# Fitting an antibody to an acidic face of a DUF551 protein

How does an antibody grip a surface where aspartates crowd around a small hydrophobic patch? Carboxylates and exposed backbone give up water reluctantly, so covering the patch means finding partners for its polar surroundings too.

The target is a DUF551 domain-containing protein from Enterobacterales: MSWISVDDELPKVTRSFELFIINSDKGIGVAYYSPHDGFKNVHINGSVQHSHHDITHWMQLPHPPASK

The starting binder is an antibody Fv: VH: EVQLVESGAEVKKPGASVKVSCKASGYTFTHRFIHWVRQAPGQRLEWMGWIKPSNGDTKYSQKFQDRVTITRDTSASTAYMELSSLRSEDTAIYYCARGSFRVSGSSNGGGREVLAYWGQGTLVTVSS VL: QSALTQPASVSGSPGQSITISCTGTSSDVGLLDYVSWFQQHPGKAPKLMLYDVSERPSGVSSRFSGSKSGNTASLTISGLQAEDEADYYCSSFADPYDPVFGGGTKLTVL

Computed backbone of the complex, before any changes:
């Protein structure tokens, strides 16, 4: 599992509500991504006021555990 | 704090080359492209090219591709722009700039990068 | 393909509102969805005033607002002040990494 730079590639999405792990100047968090809207609903460390995030890298979320 | 600090003003003769440096600080230099943008007196901003500092890959605008070379030194956190075969119309201020995928936490985010950080500019004067 | 067109100049009196337009071509779907606006005073580097059409960076006055309708983005400055006299550029990216700039608009405060 490795970070992907936003300078190399932007996330590829197959559905409108796909989350990614992100690295930013304010820490590691999660965000939605779409090609139309970009990164949105950014959450970093759960406790920080989030404005003007500077996102550098992203990572795919792991597949969820099997439900059955 | 992200900062881009450029080298000092240059005076050159037609036919010479100029190399402008851009030292980055306040972030990990290899994380983002450095762009070069110039502005002749009274003219619009013109994009010249970018470099990906992690591996040295570049892209040049079609206007400048024959005369511009963009390089970097990762150990010095510094990008360079060299413009060769200078002419009087190359008299301009040369800026380095770094992109950002900026997002406001209160609204929908950015779909593309934004040139949020700029160097102070380097005046290059080409005269005989 | 994608050129961004701005009026060469606009003017207004202190306290009034002015609007600067930035018109693109229809050939790049969504280009104006990501428009940024820069203010540039003489001898200074451009300063980011708005991004993503209407988002203000920290420290930018709420007098600066942005909007988009069709293939035209607009920067509106309300409560015009003498310090607002500057050149203003719209910008976007033709693809994720290649910037495009408008020709710039000189704002004069009378």
């Amino acid at each position: 599992m490795s970070w992907i730079s936003v300078d190399d590639e932007l996330p590829k999405v197959t559905r409108s509500f796909e989350l990614f792990i992100i690295n930013s100047d304010k820490g590691i968090g999660v965000a939605y991504y779409s090609p139309h809207d970009g990164f949105k609903n950014v959450h970093i460390n759960g406790s920080v006021q989030h404005s003007h995030h500077d996102i550098t890298h992203w990572m795919q979320l792991p597949h969820p555990p099997a439900s059955k | 704090e992200v900062q881009l600090v450029e080298s000092g003003a240059e005076v050159k003769k037609p036919g010479a080359s100029v190399k402008v440096s851009c030292k980055a600080s306040g972030y990990t230099f290899t994380h983002r492209f450095i762009h070069w943008v110039r502005q002749a007196p009274g003219q619009r901003l013109e994009w010249m090219g970018w470099i990906k500092p992690s591996n040295g890959d570049t892209k040049y605008s079609q206007k400048f591709q024959d005369r511009v070379t963009i390089t970097r030194d990762t150990s010095a956190s510094t990008a360079y722009m060299e413009l060769s075969s200078l002419r009087s119309e190359d008299t301009a201020i040369y800026y380095c700039a770094r992109g950002s995928f900026r997002v406001s936490g209160s609204s929908n985010g950015g779909g593309r990068e934004v040139l949020a950080y700029w160097g102070q500019g380097t005046l290059v004067t080409v005269s005989s | 393909q994608s050129a961004l067109t701005q009026p060469a100049s606009v003017s207004g009196s202190p306290g009034q509102s002015i609007t600067i337009s930035c018109t693109g071509t229809s050939s790049d779907v969504g280009l104006l969805d990501y428009v940024s606006w820069f203010q540039q005073h003489p001898g200074k580097a451009p300063k980011l005033m708005l991004y993503d059409v209407s988002e203000r960076p920290s420290g930018v006055s709420s007098r600066f607002s942005g909007s988009k309708s069709g293939n035209t983005a607009s920067l509106t400055i309300s409560g015009l002040q003498a310090e607002d006299e500057a050149d203003y550029y719209c910008s976007s990216f033709a693809d994720p990494y290649d910037p495009v700039f408008g020709g710039g608009t000189k704002l004069t405060v009378l």

All structures and changes in binding here come from computation, with none measured. H: and L: mark the antibody's heavy and light chains, numbered sequentially, and unprefixed residues belong to the target. Each mutant is compared with the parent sequence, the best design so far.

## Around the rim of the site

Problem: L:Tyr97 packs on Val6 and Asp7 and hydrogen-bonds to the Val6 backbone, while H:Asn108 has no steady contact. What does H:Asn108→Ala + L:Tyr97→Pro do?

Solution: The mutant underperforms in silico and cannot be placed confidently. Proline lacks tyrosine's reach and hydroxyl, a plausible cost, but neither mutation is isolated.

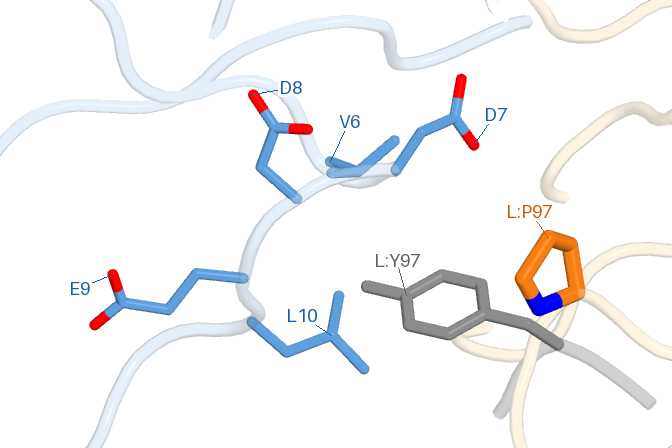
L:Tyr97→Pro near Val6 and Asp7, with the old side chain gray, the new one orange and target residues blue. Throughout, dashed lines are the polar contacts of just the one model drawn; only those that persist from model to model count as bonds in the text.

Problem: H:Gly105, in the long CDR-H3 loop, pairs backbone to backbone with His50. How does H:Gly105→Tyr fare?

Solution: It is predicted to be harmful, and the pose becomes uncertain. The loop may need glycine's flexibility or small size here.

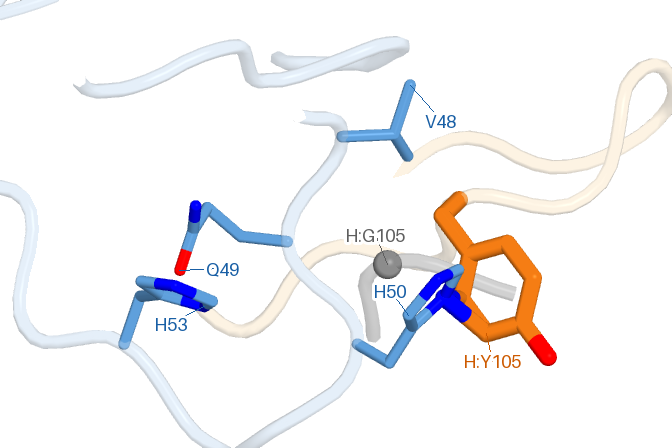
H:Gly105→Tyr near Gln49, His50 and His53.

Problem: H:Arg98 forms a salt bridge with Asp54. What follows from H:Arg98→Ser?

Solution: The mutant is less likely to bind, by the model, and no reliable pose emerges. Short, neutral serine presumably cannot replace the charge pairing.

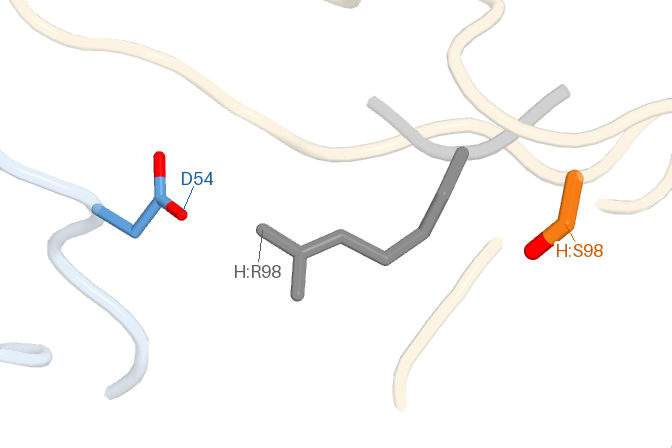
H:Arg98→Ser beside Asp54.

Problem: H:Tyr117 grazes Asp54, and L:Tyr34 hydrogen-bonds to the backbone of Pro35 and His36. What about H:Tyr117→Pro + L:Tyr34→Phe?

Solution: The pair is inferior by the score, with no trustworthy pose. Phenylalanine lacks the bonding hydroxyl and proline could distort the base of CDR-H3, so either may be responsible.

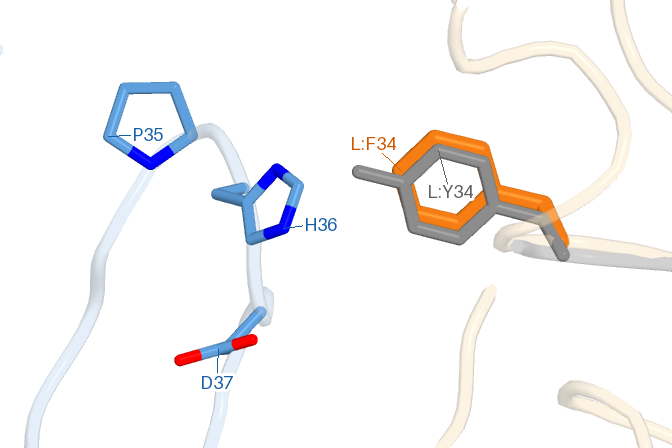
L:Tyr34→Phe near Pro35, His36 and Asp37, with the mutant laid onto the parent's pose.

## The hydrophobic patch and its acidic border

Problem: H:Phe101 packs on Val6 and Leu10 and pairs with the Ile55 backbone, while H:Glu113 sits near the like charge of Asp7. What comes of H:Phe101→Tyr + H:Glu113→Arg?

Solution: This mutant outperforms in silico and becomes the parent sequence. H:Tyr101 keeps the old contacts, adds packing on Phe39 and Ile55, and hydrogen-bonds to the Phe39 backbone and, through its own backbone, to Asp54. H:Arg113 bonds to the Val6 backbone and packs on Leu10. Nearby, H:Arg32 trades packing on Val6 and Asp7 for bonds to Asp54 and Ile55. Relieved repulsion and a well-placed hydroxyl could both contribute.

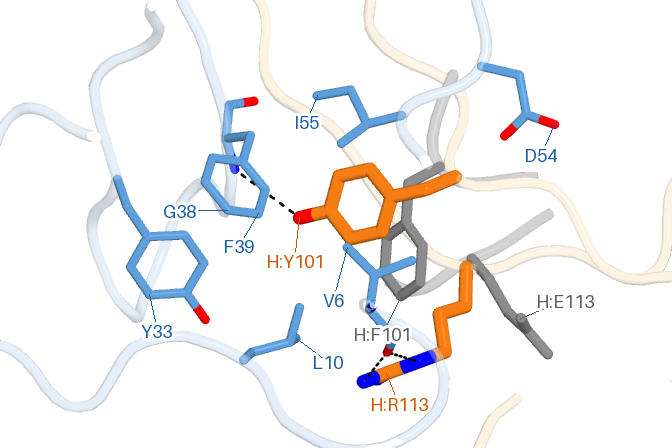
H:Phe101→Tyr + H:Glu113→Arg among Val6, Leu10, Phe39 and Ile55.

Problem: H:Tyr101 now covers the patch and bonds to the Phe39 backbone. What happens with H:Tyr101→Phe alone?

Solution: The reversal is predicted to be harmful. The ring still meets Val6, Leu10 and Phe39, but loses the Phe39 hydrogen bond and Ile55 packing. This isolates the hydroxyl, which probably anchors the ring.

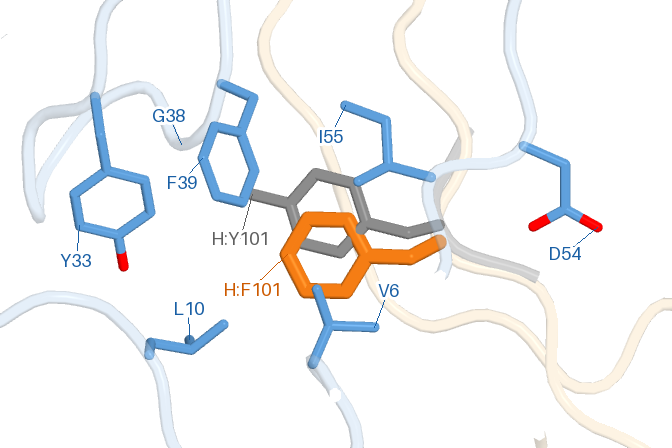
H:Tyr101→Phe near Leu10, Phe39 and Ile55.

Problem: H:Arg102 only brushes His52 and His53. How does H:Arg102→Leu compare?

Solution: It is superior by the score and is carried forward. Leucine packs on Asp54. The arginine had no salt bridge, so a compact side chain that settles against the surface may be worth more than its charge.

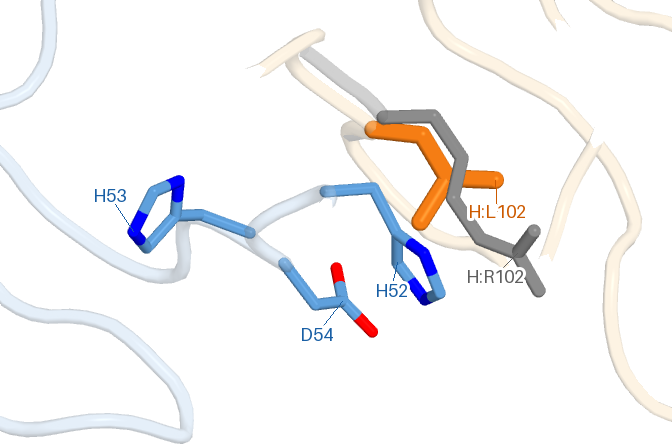
H:Arg102→Leu beside His52, His53 and Asp54.

Problem: H:Tyr101 spans Val6, Leu10, Phe39 and Ile55. What is the effect of H:Tyr101→Val?

Solution: The mutant is far less likely to bind, by the model. Valine keeps the main-chain bonds but loses Leu10 and the Phe39 hydrogen bond, while H:Gly111 lets go of Asp37. It seems too short to fill the space.

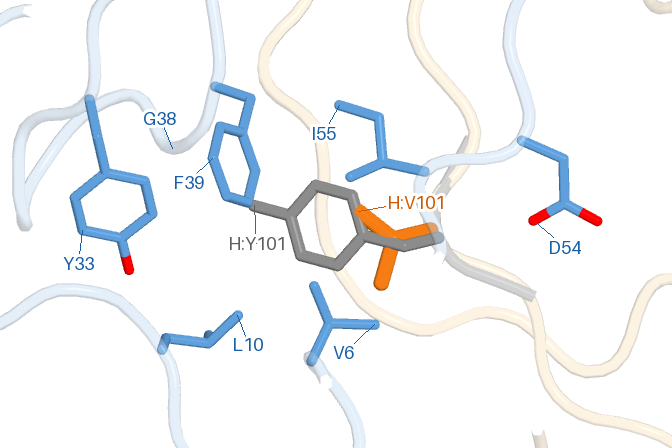
H:Tyr101→Val among Val6, Leu10, Phe39 and Ile55.

Problem: H:Arg32 forms salt bridges with Asp7 and Asp54, bonds to the Ile55 backbone and packs on Thr56. What does H:Arg32→Gly do?

Solution: It underperforms in silico. Glycine offers only a backbone bond to Asp7, and H:Ser100 and H:Tyr101 lose their bonds to Asp54. Despite new contacts elsewhere, nothing appears to replace arginine's link between the aspartates.

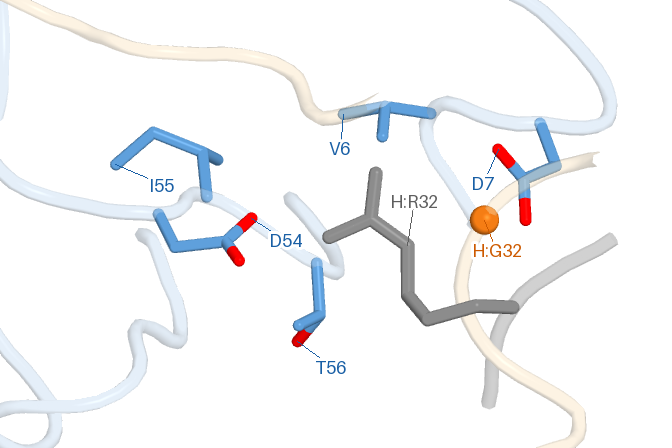
H:Arg32→Gly near Asp7, Asp54, Ile55 and Thr56.

## Along the Asp37–Phe39 strand

Problem: H:Gly111 pairs backbone to backbone with Asp37 and Phe39. Where does H:Gly111→Asn lead?

Solution: The mutant is inferior by the score. Asparagine merely skims Asp37 and Gly38, and the pairing disappears, although the light chain gains contacts with His52. A side chain probably keeps the backbones apart.

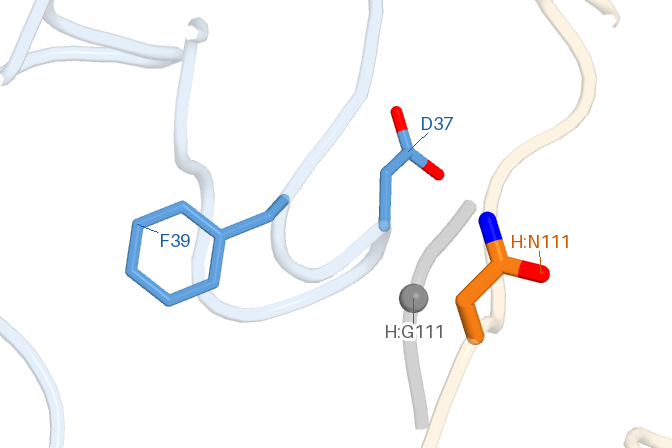
H:Gly111→Asn beside Asp37 and Phe39.

Problem: H:Tyr101 links this strand to the hydrophobic patch, and L:Pro57 lightly touches His52. How does H:Tyr101→Leu + L:Pro57→Ser fare?

Solution: The combination is predicted to be harmful. Leucine packs on Val6 and Phe39 but loses Leu10, Ile55 packing and the Phe39 hydrogen bond. Serine makes no steady contact, and H:Gly111 and H:Arg112 release Asp37. This fits a preference for tyrosine, though the light-chain mutation may share the blame.

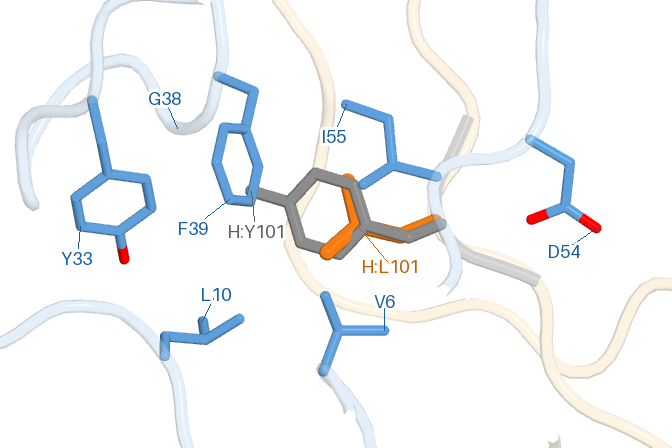
H:Tyr101→Leu near Val6, Leu10, Phe39 and Ile55.

Problem: With H:Tyr101 bonded to Phe39 and H:Leu102 resting on Asp54, what does H:Tyr101→Phe + H:Leu102→Phe bring?

Solution: The mutant underperforms by a wide margin in silico. H:Phe102 still packs on Asp54, but H:Tyr101's bond to Phe39 is gone, as is H:Gly111's, and H:Arg112 loses its bonds to His36 and Asp37. Removing the hydroxyl alone cost less in an earlier parent, so the bulkier neighbor may add strain.

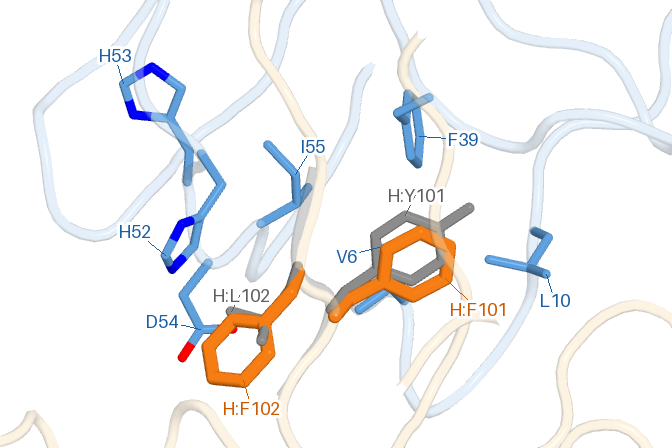
H:Tyr101→Phe + H:Leu102→Phe near Phe39, Asp54 and Ile55.

## The middle of CDR-H3

Problem: H:Ser106 has no lasting contact with the target. Does H:Ser106→Asn matter?

Solution: It is predicted to be harmless but no help, so the parent sequence stays. Asparagine also finds no partner, as might be expected of a polar residue facing solvent.

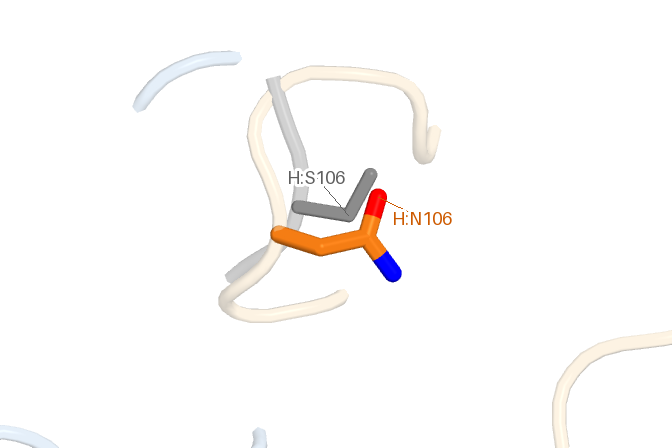
H:Ser106→Asn, with no target residue close enough to draw.

Problem: H:Gly109 makes glancing contact with Lys40. What results from H:Gly109→Phe?

Solution: The mutant is far inferior by the score. Phenylalanine still only grazes Lys40, so the contacts do not explain the drop. The loop may need a bend that glycine permits.

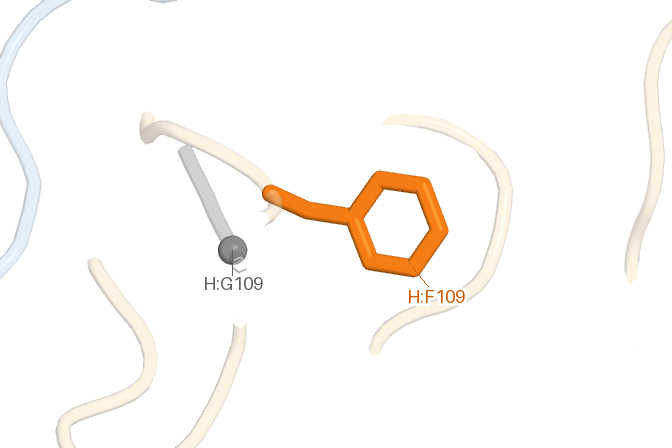
H:Gly109→Phe, with no target residue near enough to show.

## Beside Asp7 and Asp8

Problem: H:Gly99 makes no steady target contact. What does H:Gly99→Leu change?

Solution: The mutation is predicted to be helpful and joins the parent sequence. Leucine packs on Asp7, probably filling spare room and perhaps steadying the loop's base.

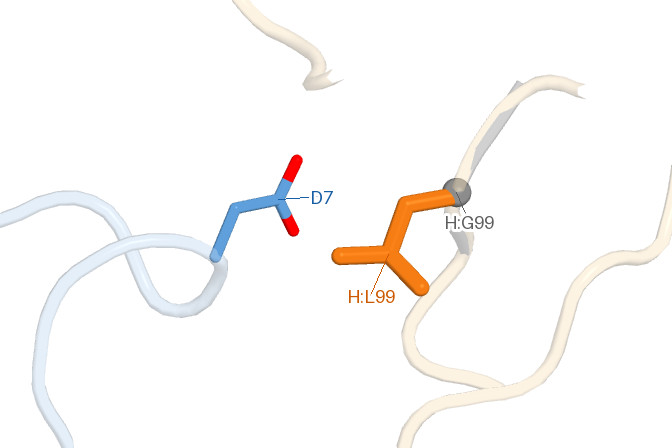
H:Gly99→Leu beside Asp7.

Problem: H:Phe33 packs on Asp7 and bonds to it through its own backbone. How does H:Phe33→Val compare?

Solution: It performs about equally in silico and is not adopted. Valine preserves both interactions, though H:Lys52 stops packing on Asp8. The ring seems dispensable.

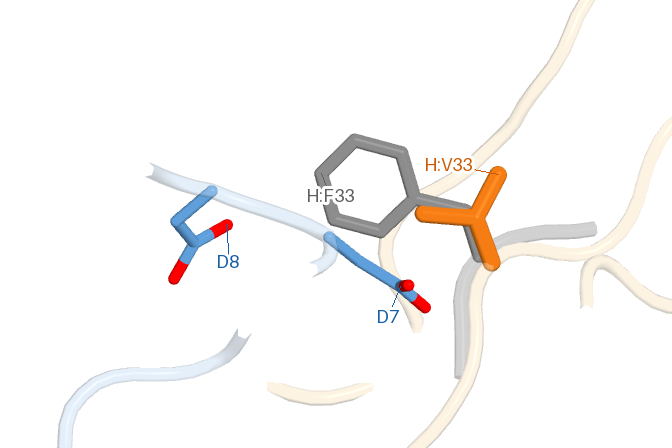
H:Phe33→Val near Asp7 and Asp8.

Problem: H:Ser100 hydrogen-bonds to Asp54, while L:Tyr97 packs on Asp7 and Asp8 and bonds to the Asp8 backbone. What about H:Ser100→Asn + L:Tyr97→Gln?

Solution: This mutant is about as likely to bind as its parent, by the model, and is left behind. Asparagine bonds to and packs on Asp54, while glutamine gives up packing but bonds to the Asp7 and Asp8 backbone. Both may be tolerated, or their effects may cancel.

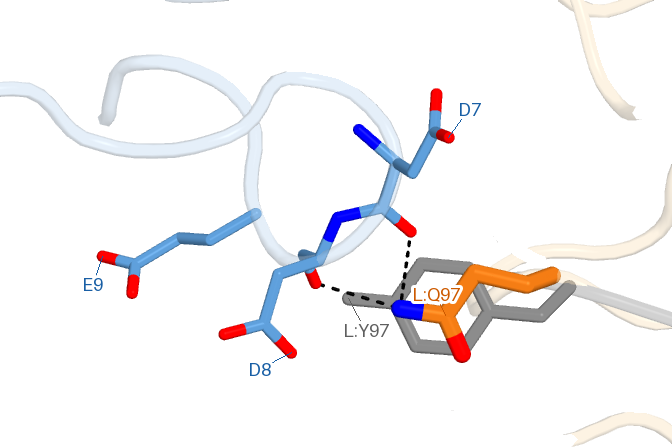
L:Tyr97→Gln near Asp7, Asp8 and Glu9.

## What this target wants

The best design carries H:Gly99→Leu + H:Phe101→Tyr + H:Arg102→Leu + H:Glu113→Arg. It far outperforms the start in silico, and its predicted interface is confident.

Its sequence is: VH: EVQLVESGAEVKKPGASVKVSCKASGYTFTHRFIHWVRQAPGQRLEWMGWIKPSNGDTKYSQKFQDRVTITRDTSASTAYMELSSLRSEDTAIYYCARLSYLVSGSSNGGGRRVLAYWGQGTLVTVSS VL: QSALTQPASVSGSPGQSITISCTGTSSDVGLLDYVSWFQQHPGKAPKLMLYDVSERPSGVSSRFSGSKSGNTASLTISGLQAEDEADYYCSSFADPYDPVFGGGTKLTVL

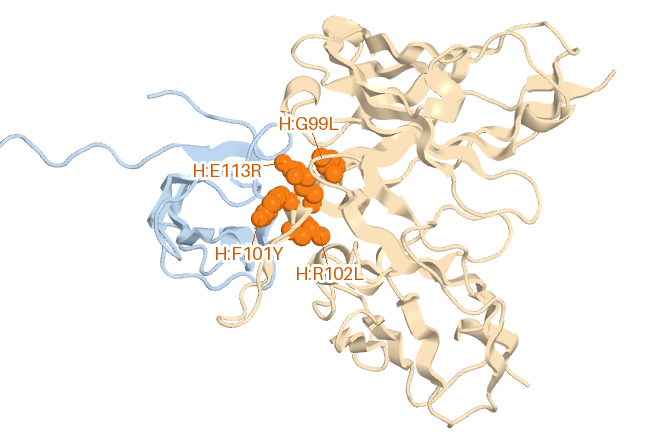
The final complex, with the target pale blue, the binder pale orange and side chains that differ from the start as orange spheres.

The predictions favor tyrosine at H:101, its ring covering Val6, Leu10, Phe39 and Ile55 and its hydroxyl reaching the Phe39 backbone. The unmutated H:Val103 extends that packing to Val42. Around this core they favor arginines with definite partners: H:Arg32 for Asp7 and Asp54, H:Arg98 for Asp54 and, though never tested alone, H:Arg113 for the Val6 backbone. Leucine suits H:99 and H:102, where it rests against the aspartates.

They also favor keeping glycine at H:105 and H:111, which pair with target backbone, and at H:109. H:33 and H:106 look more forgiving. The changes to avoid are shrinking H:Tyr101 or removing its hydroxyl, stripping the salt-bridging arginines, adding bulk at those glycines and, more tentatively, placing a ring at H:102 or an acid beside Asp7.